# Tuning a minibinder against Immunity protein 51

The target is Immunity protein 51 from Methylobacteriaceae, possibly a single domain of it.

Target sequence: MAAGPSTDRETYAPFILGRSLLLVDPGLTAKAGIFRRRTGWIGNGYDWQSVATTVLTMRHPDMSGRIAFDSSADMFVARGDPADLIILAGAMRTAYHDDGLLTDVLSRAVLD

The starting binder has 72 residues: QPPDDRTEGRRPMTESDRKEVEKIFLELRSKQPGGEPPDFADVRSVVRKFARKNKVRILSQKLLEIYRELAQ

Predicted starting complex, target first:
């Protein structure tokens, strides 16, 4: 595996950026409290996928059609081109570490 | 509702199930150029199909741990 800026595990913590973008426990459930403030949200991998979809439509509409998801209840998974995933990883990291921003994103998100 | 994520009635993973996960990893690795490990998401996709068919509960975090051991 060739080393590069996109292989730095800590840059996008707690998301793991490899050839896919991942979020799994313990980072996944650490923010469940913010999700659970709203009816229908539990903070699972599908809910983080809804966060990603919302961020993409708000800030990166050109990219949204190029991102595919493979999430489940216990893991958020996004697939796409490396350059696109770097952008998404940064946006997701920002939302993860800013409770006000995450709350705002959730207020705009669509369940399902 | 996503139907592939139903885990009700699923049993814990056994050593035999772990061996099947290792086989999946090695098969996918054989298709990678230069002996690179397969992408975790690709391994997970196949493992989730196995887990659904065999009604085994395989948590993604546990699978990631196994993946990291195999990819060393």
């Amino acid at each position: 595996m060739a080393a590069g800026p996109s292989t730095d595990r800590e840059t996008y913590a707690p998301f793991i950026l490899g050839r896919s973008l991942l979020l799994v426990d313990p980072g996944l459930t650490a923010k469940a409290g913010i999700f659970r403030r709203r009816t229908g949200w539990i903070g699972n991998g599908y809910d983080w996928q809804s966060v990603a979809t919302t961020v993409l439509t708000m800030r990166h509409p050109d990219m949204s059609g190029r991102i595919a998801f493979d999430s489940s209840a216990d893991m958020f998974v996004a697939r796409g081109d490396p350059a696109d995933l770097i952008i998404l990883a940064g946006a997701m990291r920002t939302a993860y570490h800013d409770d006000g921003l995450l709350t705002d994103v959730l207020s705009r998100a669509v369940l399902d | 509702q996503p139907p592939d994520d139903r885990t009700e009635g699923r049993r814990p993973m056994t050593e035999s199930d772990r061996k099947e996960v290792e086989k999946i990893f090695l098969e996918l690795r054989s298709k990678q150029p230069g002996g690179e490990p397969p992408d975790f998401a690709d391994v997970r996709s196949v493992v989730r199909k196995f887990a659904r068919k065999n009604k085994v509960r395989i948590l993604s975090q546990k699978l990631l741990e196994i993946y990291r051991e195999l990819a060393q």

The target's site is mostly loop, including R19, S20, V24, D25 and an acidic stretch from D70 to M75. Strand residues L22 and V77, helical Y46 and loop residue R79 also contribute.

All structures and binding changes here come from a prediction model's assessment of each interface, not from measurement. Each round alters the parent, meaning the best binder so far.

## Helix 2 and the approach to helix 3

The first round is S45->R, at a helix 2 serine that only grazes target D70 and R79. All told, the variant is predicted to bind more weakly. The arginine forms a salt bridge with D70 but sits near R79, and that repulsion may outweigh both this bridge and the contacts gained elsewhere.

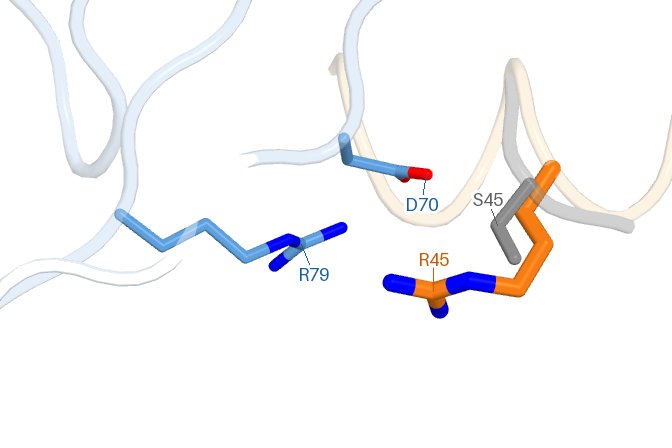
S45->R beside target D70 and R79, with the old side chain gray, the new one orange and target residues blue. Each close-up shows one of several predicted models, with close polar atoms joined by dashes; a bond that most other predictions lack is treated as absent in the text.

L59->E changes a loop leucine that brushes target D74. Predicted binding holds about steady, and the parent stays. The glutamate is just as peripheral, which probably explains why its charge matters little.

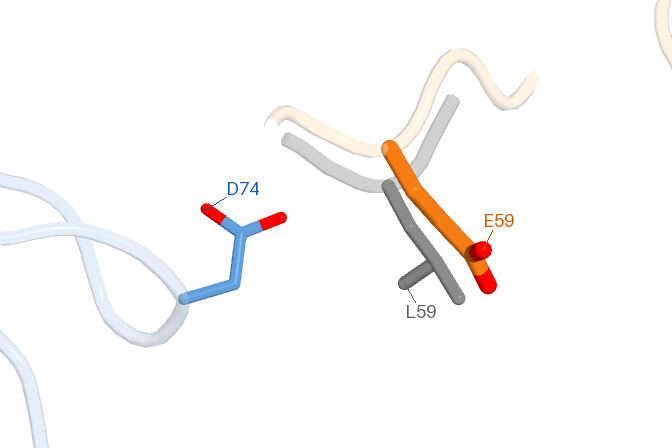
L59->E near target D74.

A41->K replaces a helix 2 alanine whose backbone hydrogen-bonds to target R79. This binder falls far short of the parent in the model, with no reliable placement on the target. A long, positive side chain is plausibly a poor fit beside that arginine.

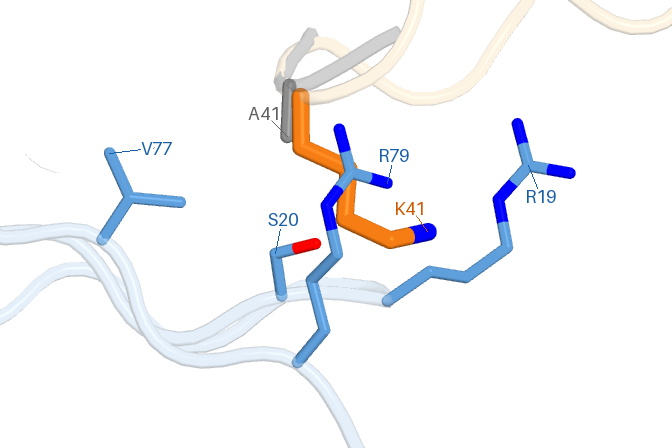
A41->K overlaid on the parent's pose, with target R19, S20, V77 and R79.

Next is D39->Y + R48->L + S60->H + R68->V. Loop residue D39 rests on target R19 and hydrogen-bonds to S20, while S60 in helix 3 hydrogen-bonds to target D74 and touches M75. Both arginines make only glancing contact. The binder is expected to bind far more loosely, and its pose becomes uncertain. Bulk at 39 or 60 is suspect, though neither is isolated.

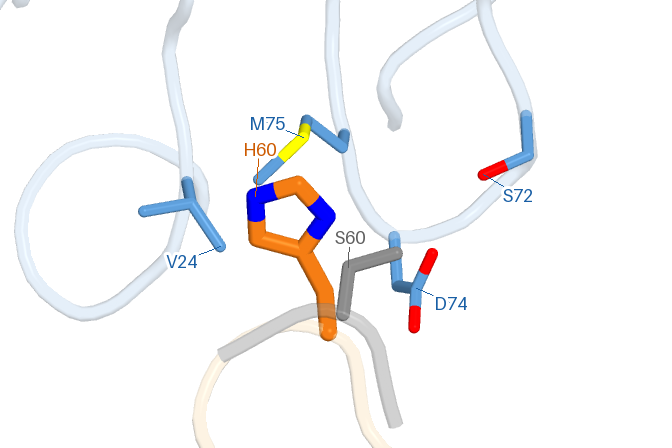
S60->H overlaid on the parent's pose, with target S72, D74 and M75.

## The binder's loops

D5->E + Q32->R + D39->N + L59->K follows. Loop residue D5 lies against target Y46, S72 and A73, hydrogen-bonding to the A73 backbone, and Q32 skims target R19. The modelled hold loosens sharply. Binder E5 hardly reaches S72, N39 loses the S20 bond, and R32 brings positive charge near R19. These changes may all contribute, despite a new salt bridge from binder E36 to R19.

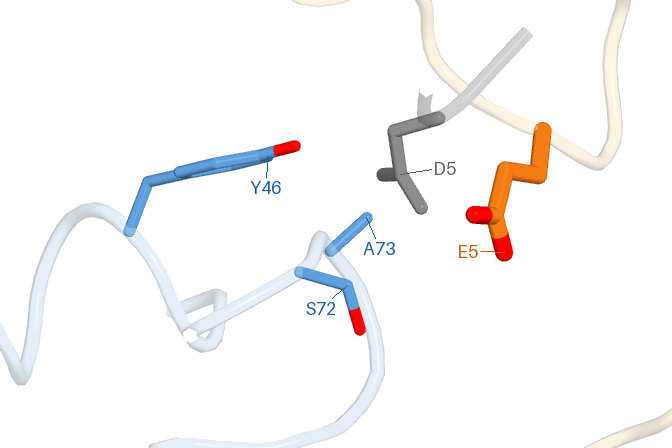
D5->E with target Y46, S72 and A73.

D39->E alone lengthens the acid that meets target R19 and S20. Overall, predicted binding is much weaker. Yet the glutamate keeps both contacts and adds a salt bridge with R19, so the contacts don't explain the loss.

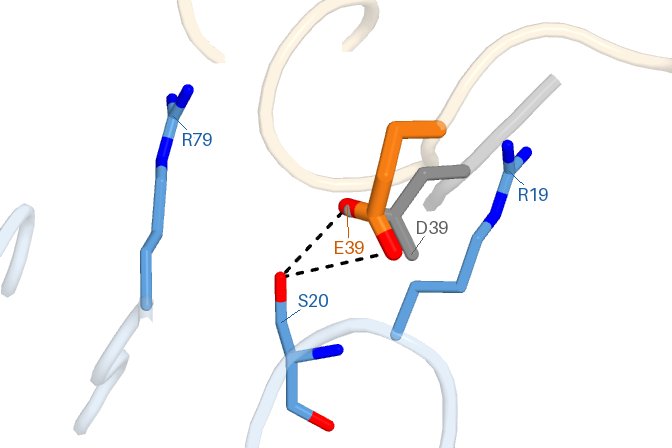
D39->E with target R19, S20 and R79.

D5->Q swaps the aspartate beside target Y46, S72 and A73 for a longer, neutral amide. Computed binding weakens. The glutamine makes no lasting contact, and since glutamate also largely let go, this spot seems to suit a short side chain.

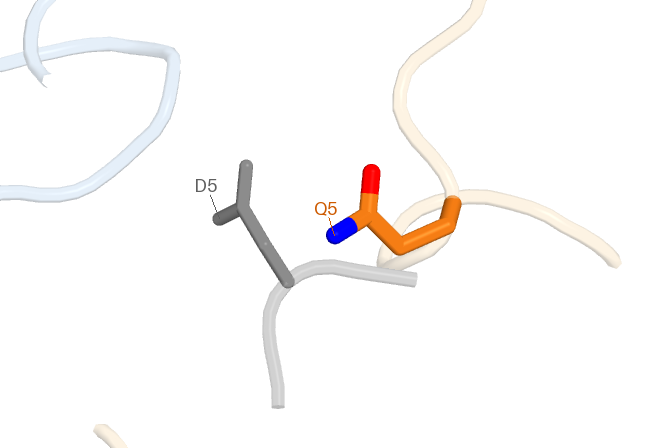
D5->Q with the parent overlaid on the new pose and no target residue close enough to draw.

## Helix 3 and the contacts around R79

Q61->K changes a helix 3 glutamine lying against target V24 and D25. This variant outperforms the parent in predicted binding and becomes the new parent. Lysine touches the same residues. Its hydrocarbon stem may suit V24 and its charge acidic D25, although no salt bridge appears.

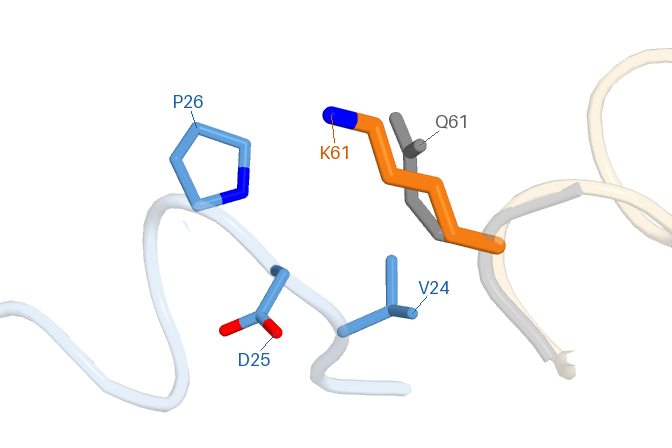
Q61->K with target V24, D25 and P26.

Next door, S60->Q enlarges the serine that bonds to target D74 and touches M75. The binder is predicted to bind far more loosely, with no dependable pose. Serine probably fits a tight space where its hydroxyl can meet D74.

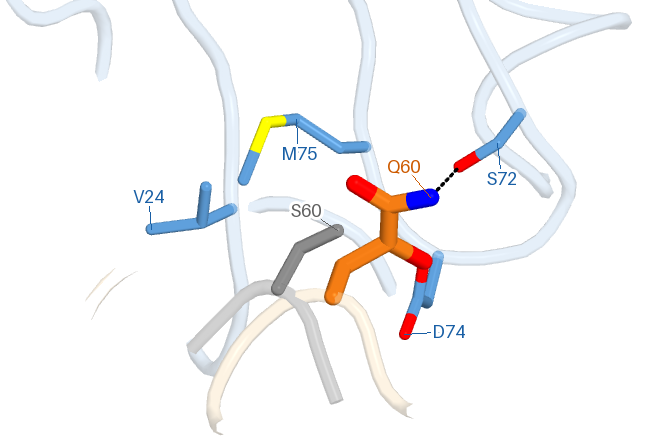
S60->Q with target V24, S72, D74 and M75.

D39->E returns, now alongside K61, again replacing the aspartate at target R19 and S20. The modelled hold loosens. Glutamate keeps those partners and forms a salt bridge with target R79, but binder D5 loses contact with target Y46 and S72. The extra length may shift how the binder sits, though the earlier result shows no such loss of contacts.

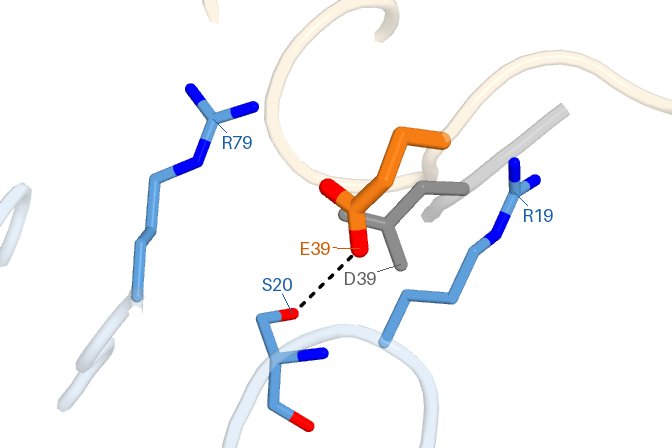
D39->E in the K61 parent, with target R19, S20 and R79.

A41->Q puts a neutral side chain on the residue whose backbone bonds to target R79. On the whole, the variant is expected to bind much more weakly. Glutamine reaches target V77, but binder P37 and D39 lose their hydrogen bonds to R19 and S20, and binder R44 loses its salt bridge to target D74. Together with the lysine result, this points to size as the problem.

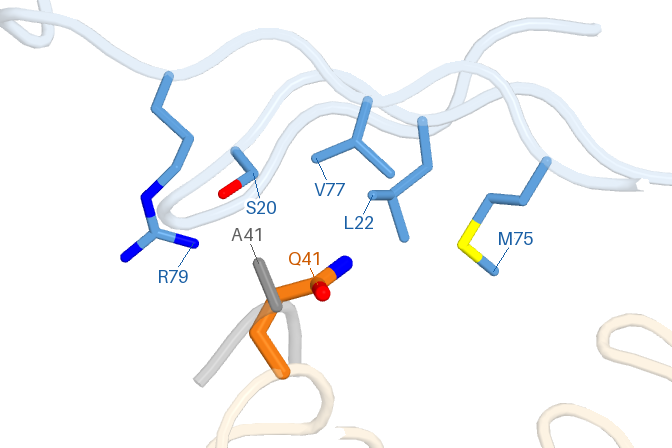
A41->Q with target S20, L22, M75, V77 and R79.

Then comes T7->V + G35->N + K61->Q + R68->L. Loop residues T7 and G35 have no stable target contact, K61 lies on target V24 and D25, and R68 sits near the similarly charged target R9. Predicted binding drops steeply. Binder Q61 hydrogen-bonds to the D25 backbone and L68 rests on R9. Giving up the lysine likely costs something, but the contacts don't account for so large a drop.

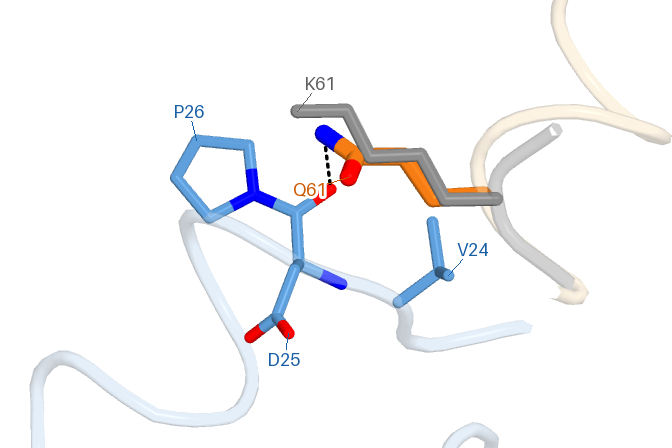
K61->Q with target V24, D25 and P26.

## Across the middle of the interface

E36->V + D42->Q + R44->Y + S45->V falls mostly on helix 2. Binder D42 forms a salt bridge with target R79. Binder R44 forms one with target D74, hydrogen-bonds to S72 and the D70 backbone, and lies on M75. E36 and S45 touch little or nothing. The variant trails the parent by a wide margin in the model and has no settled pose. Removing the bridging charges is a likely cause, though their shares can't be separated.

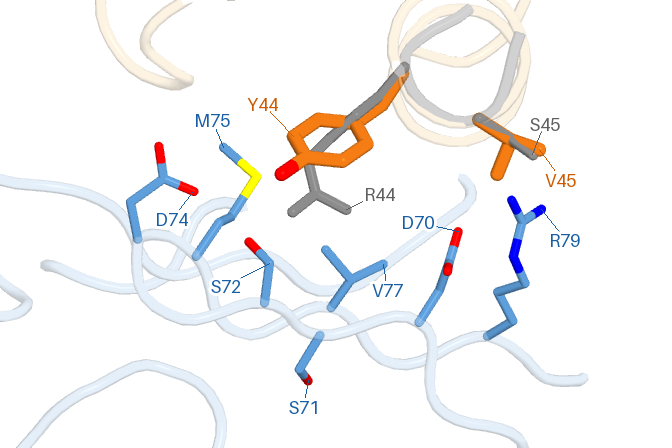
R44->Y + S45->V overlaid on the parent's pose, with target D70, S72, D74, M75 and R79.

L64->M alters a helix 3 leucine just within reach of target I16 and V24. The binder is predicted to bind more loosely. Methionine makes fuller contact with I16, so the contacts offer no explanation. Its greater flexibility might carry a cost.

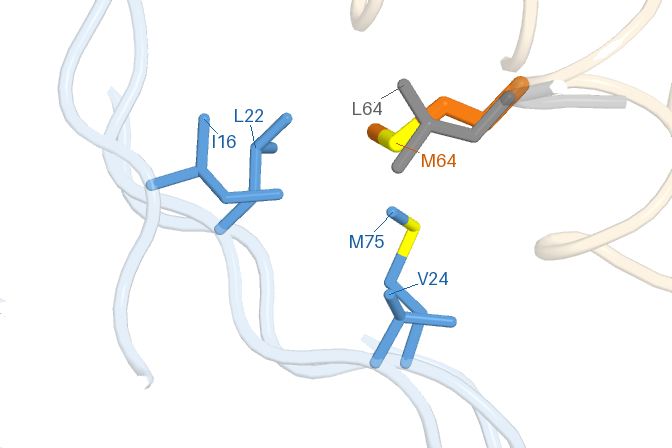
L64->M with target I16, L22, V24 and M75.

F40->Q + D42->N + R44->I + S60->L replaces the helix 2 phenylalanine nestled against target L22 and M75, along with the binder's partners for target R79 and D74. The computed hold loosens greatly, leaving no trustworthy pose. Hydrophobic packing and polar pairing are stripped together, so no single substitution can be blamed.

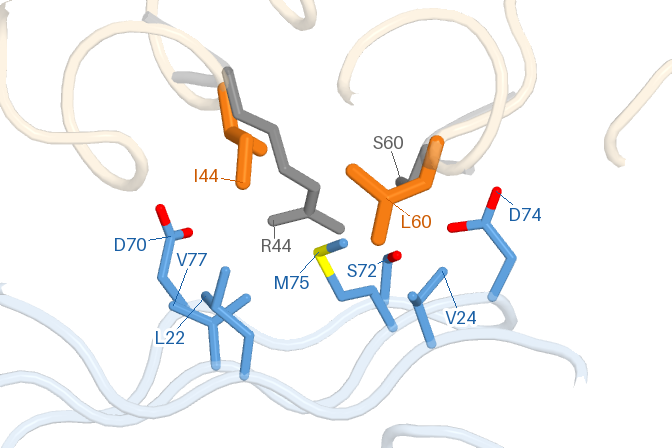
S60->L + R44->I overlaid on the parent's pose, with target D70, S72, D74 and M75.

## The R19 side and the binder's N-terminus

In P37->D + D39->N + R48->N + R68->D, loop residues P37 and D39 both contact target R19, the proline through a backbone hydrogen bond. R48 skirts target D70 to S72, and R68 is near target R9. Taken together, predicted binding is far weaker and the placement unreliable. Losing proline's rigidity and the acid at 39 could unsettle this loop.

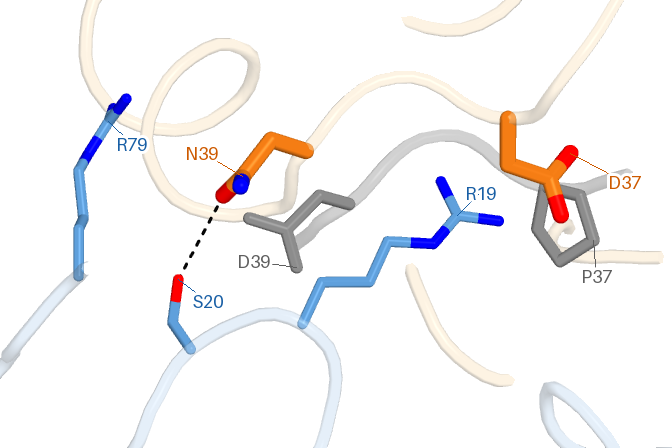
D39->N + P37->D with target R19, S20 and R79.

Q1->L + R44->E + S60->K + K61->N changes the terminal residue touching target Y46, the binder's partners for target D74, and the lysine at target V24 and D25. Modelled binding weakens drastically, and no convincing pose emerges. An acid at 44 would face the acidic loop and a lysine at 60 would probably crowd it, though these effects are not separated.

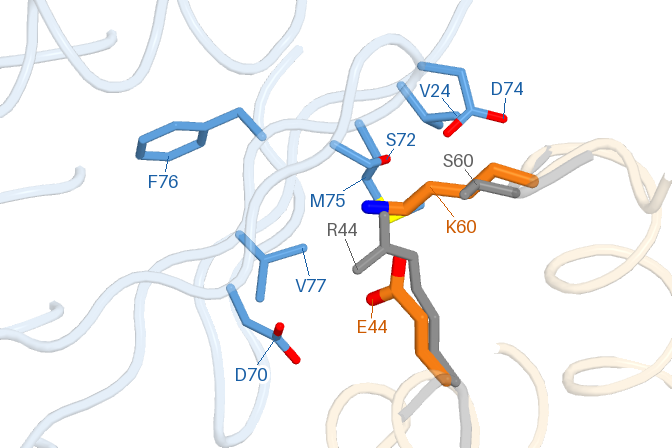
S60->K + R44->E overlaid on the parent's pose, with target D70, S72, D74 and M75.

P2->H + Q32->E + E36->R + L59->K involves only loop residues. In this parent, P2 grazes target Y46, Q32 hydrogen-bonds to target R19, E36 has no steady partner and L59 brushes target D74. The variant beats the parent in predicted binding and is carried forward. Binder E32 forms a salt bridge with R19, and R36 lies against R19 despite their shared charge. H2 makes no lasting contact, and K59 stays peripheral. The salt bridge is a plausible contributor, but no variant isolates it.

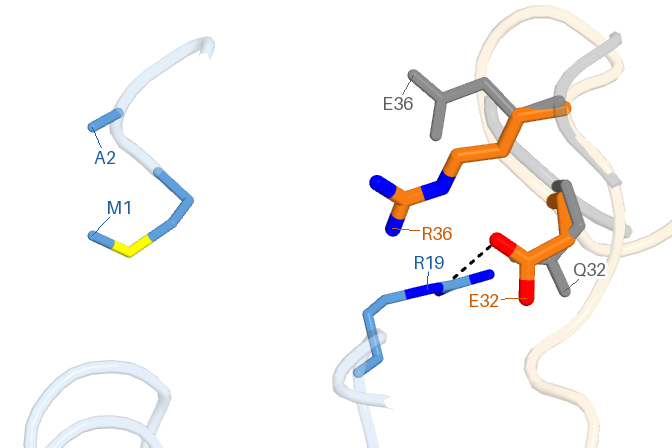
Q32->E + E36->R with target M1, A2 and R19.

## What the target wants

The best design carries P2->H + Q32->E + E36->R + L59->K + Q61->K. It is predicted to bind far better than the start, with a confidently modelled interface.

Final sequence: QHPDDRTEGRRPMTESDRKEVEKIFLELRSKEPGGRPPDFADVRSVVRKFARKNKVRIKSKKLLEIYRELAQ

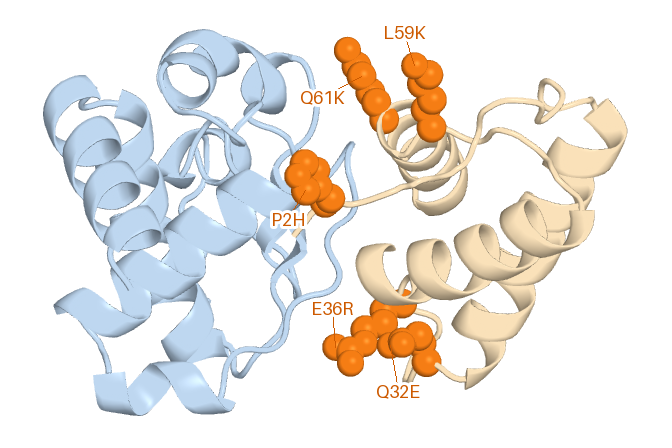
The final complex, with the target pale blue, the binder pale orange and side chains that differ from the start as orange spheres.

The predictions favor keeping binder F40 as a hydrophobic contact for target L22 and M75, R44 as a positive hydrogen-bond donor to the target's acidic loop, and D42 opposite target R79. These positions, like P37, were only changed in groups, so their individual importance is inferred.

Single substitutions support small residues at binder positions 41 and 60, aspartate at 5 and 39, leucine over methionine at 64, and lysine over glutamine at 61, beside target V24 and D25. An acid at binder 32 may help by pairing with target R19, while 59 appears tolerant.

The predictions argue against adding positive charge next to target R79 and against lengthening side chains that already fit. Extra contacts alone are a poor guide, since glutamate at binder 39 gains a salt bridge in both parents and is predicted to bind worse in each.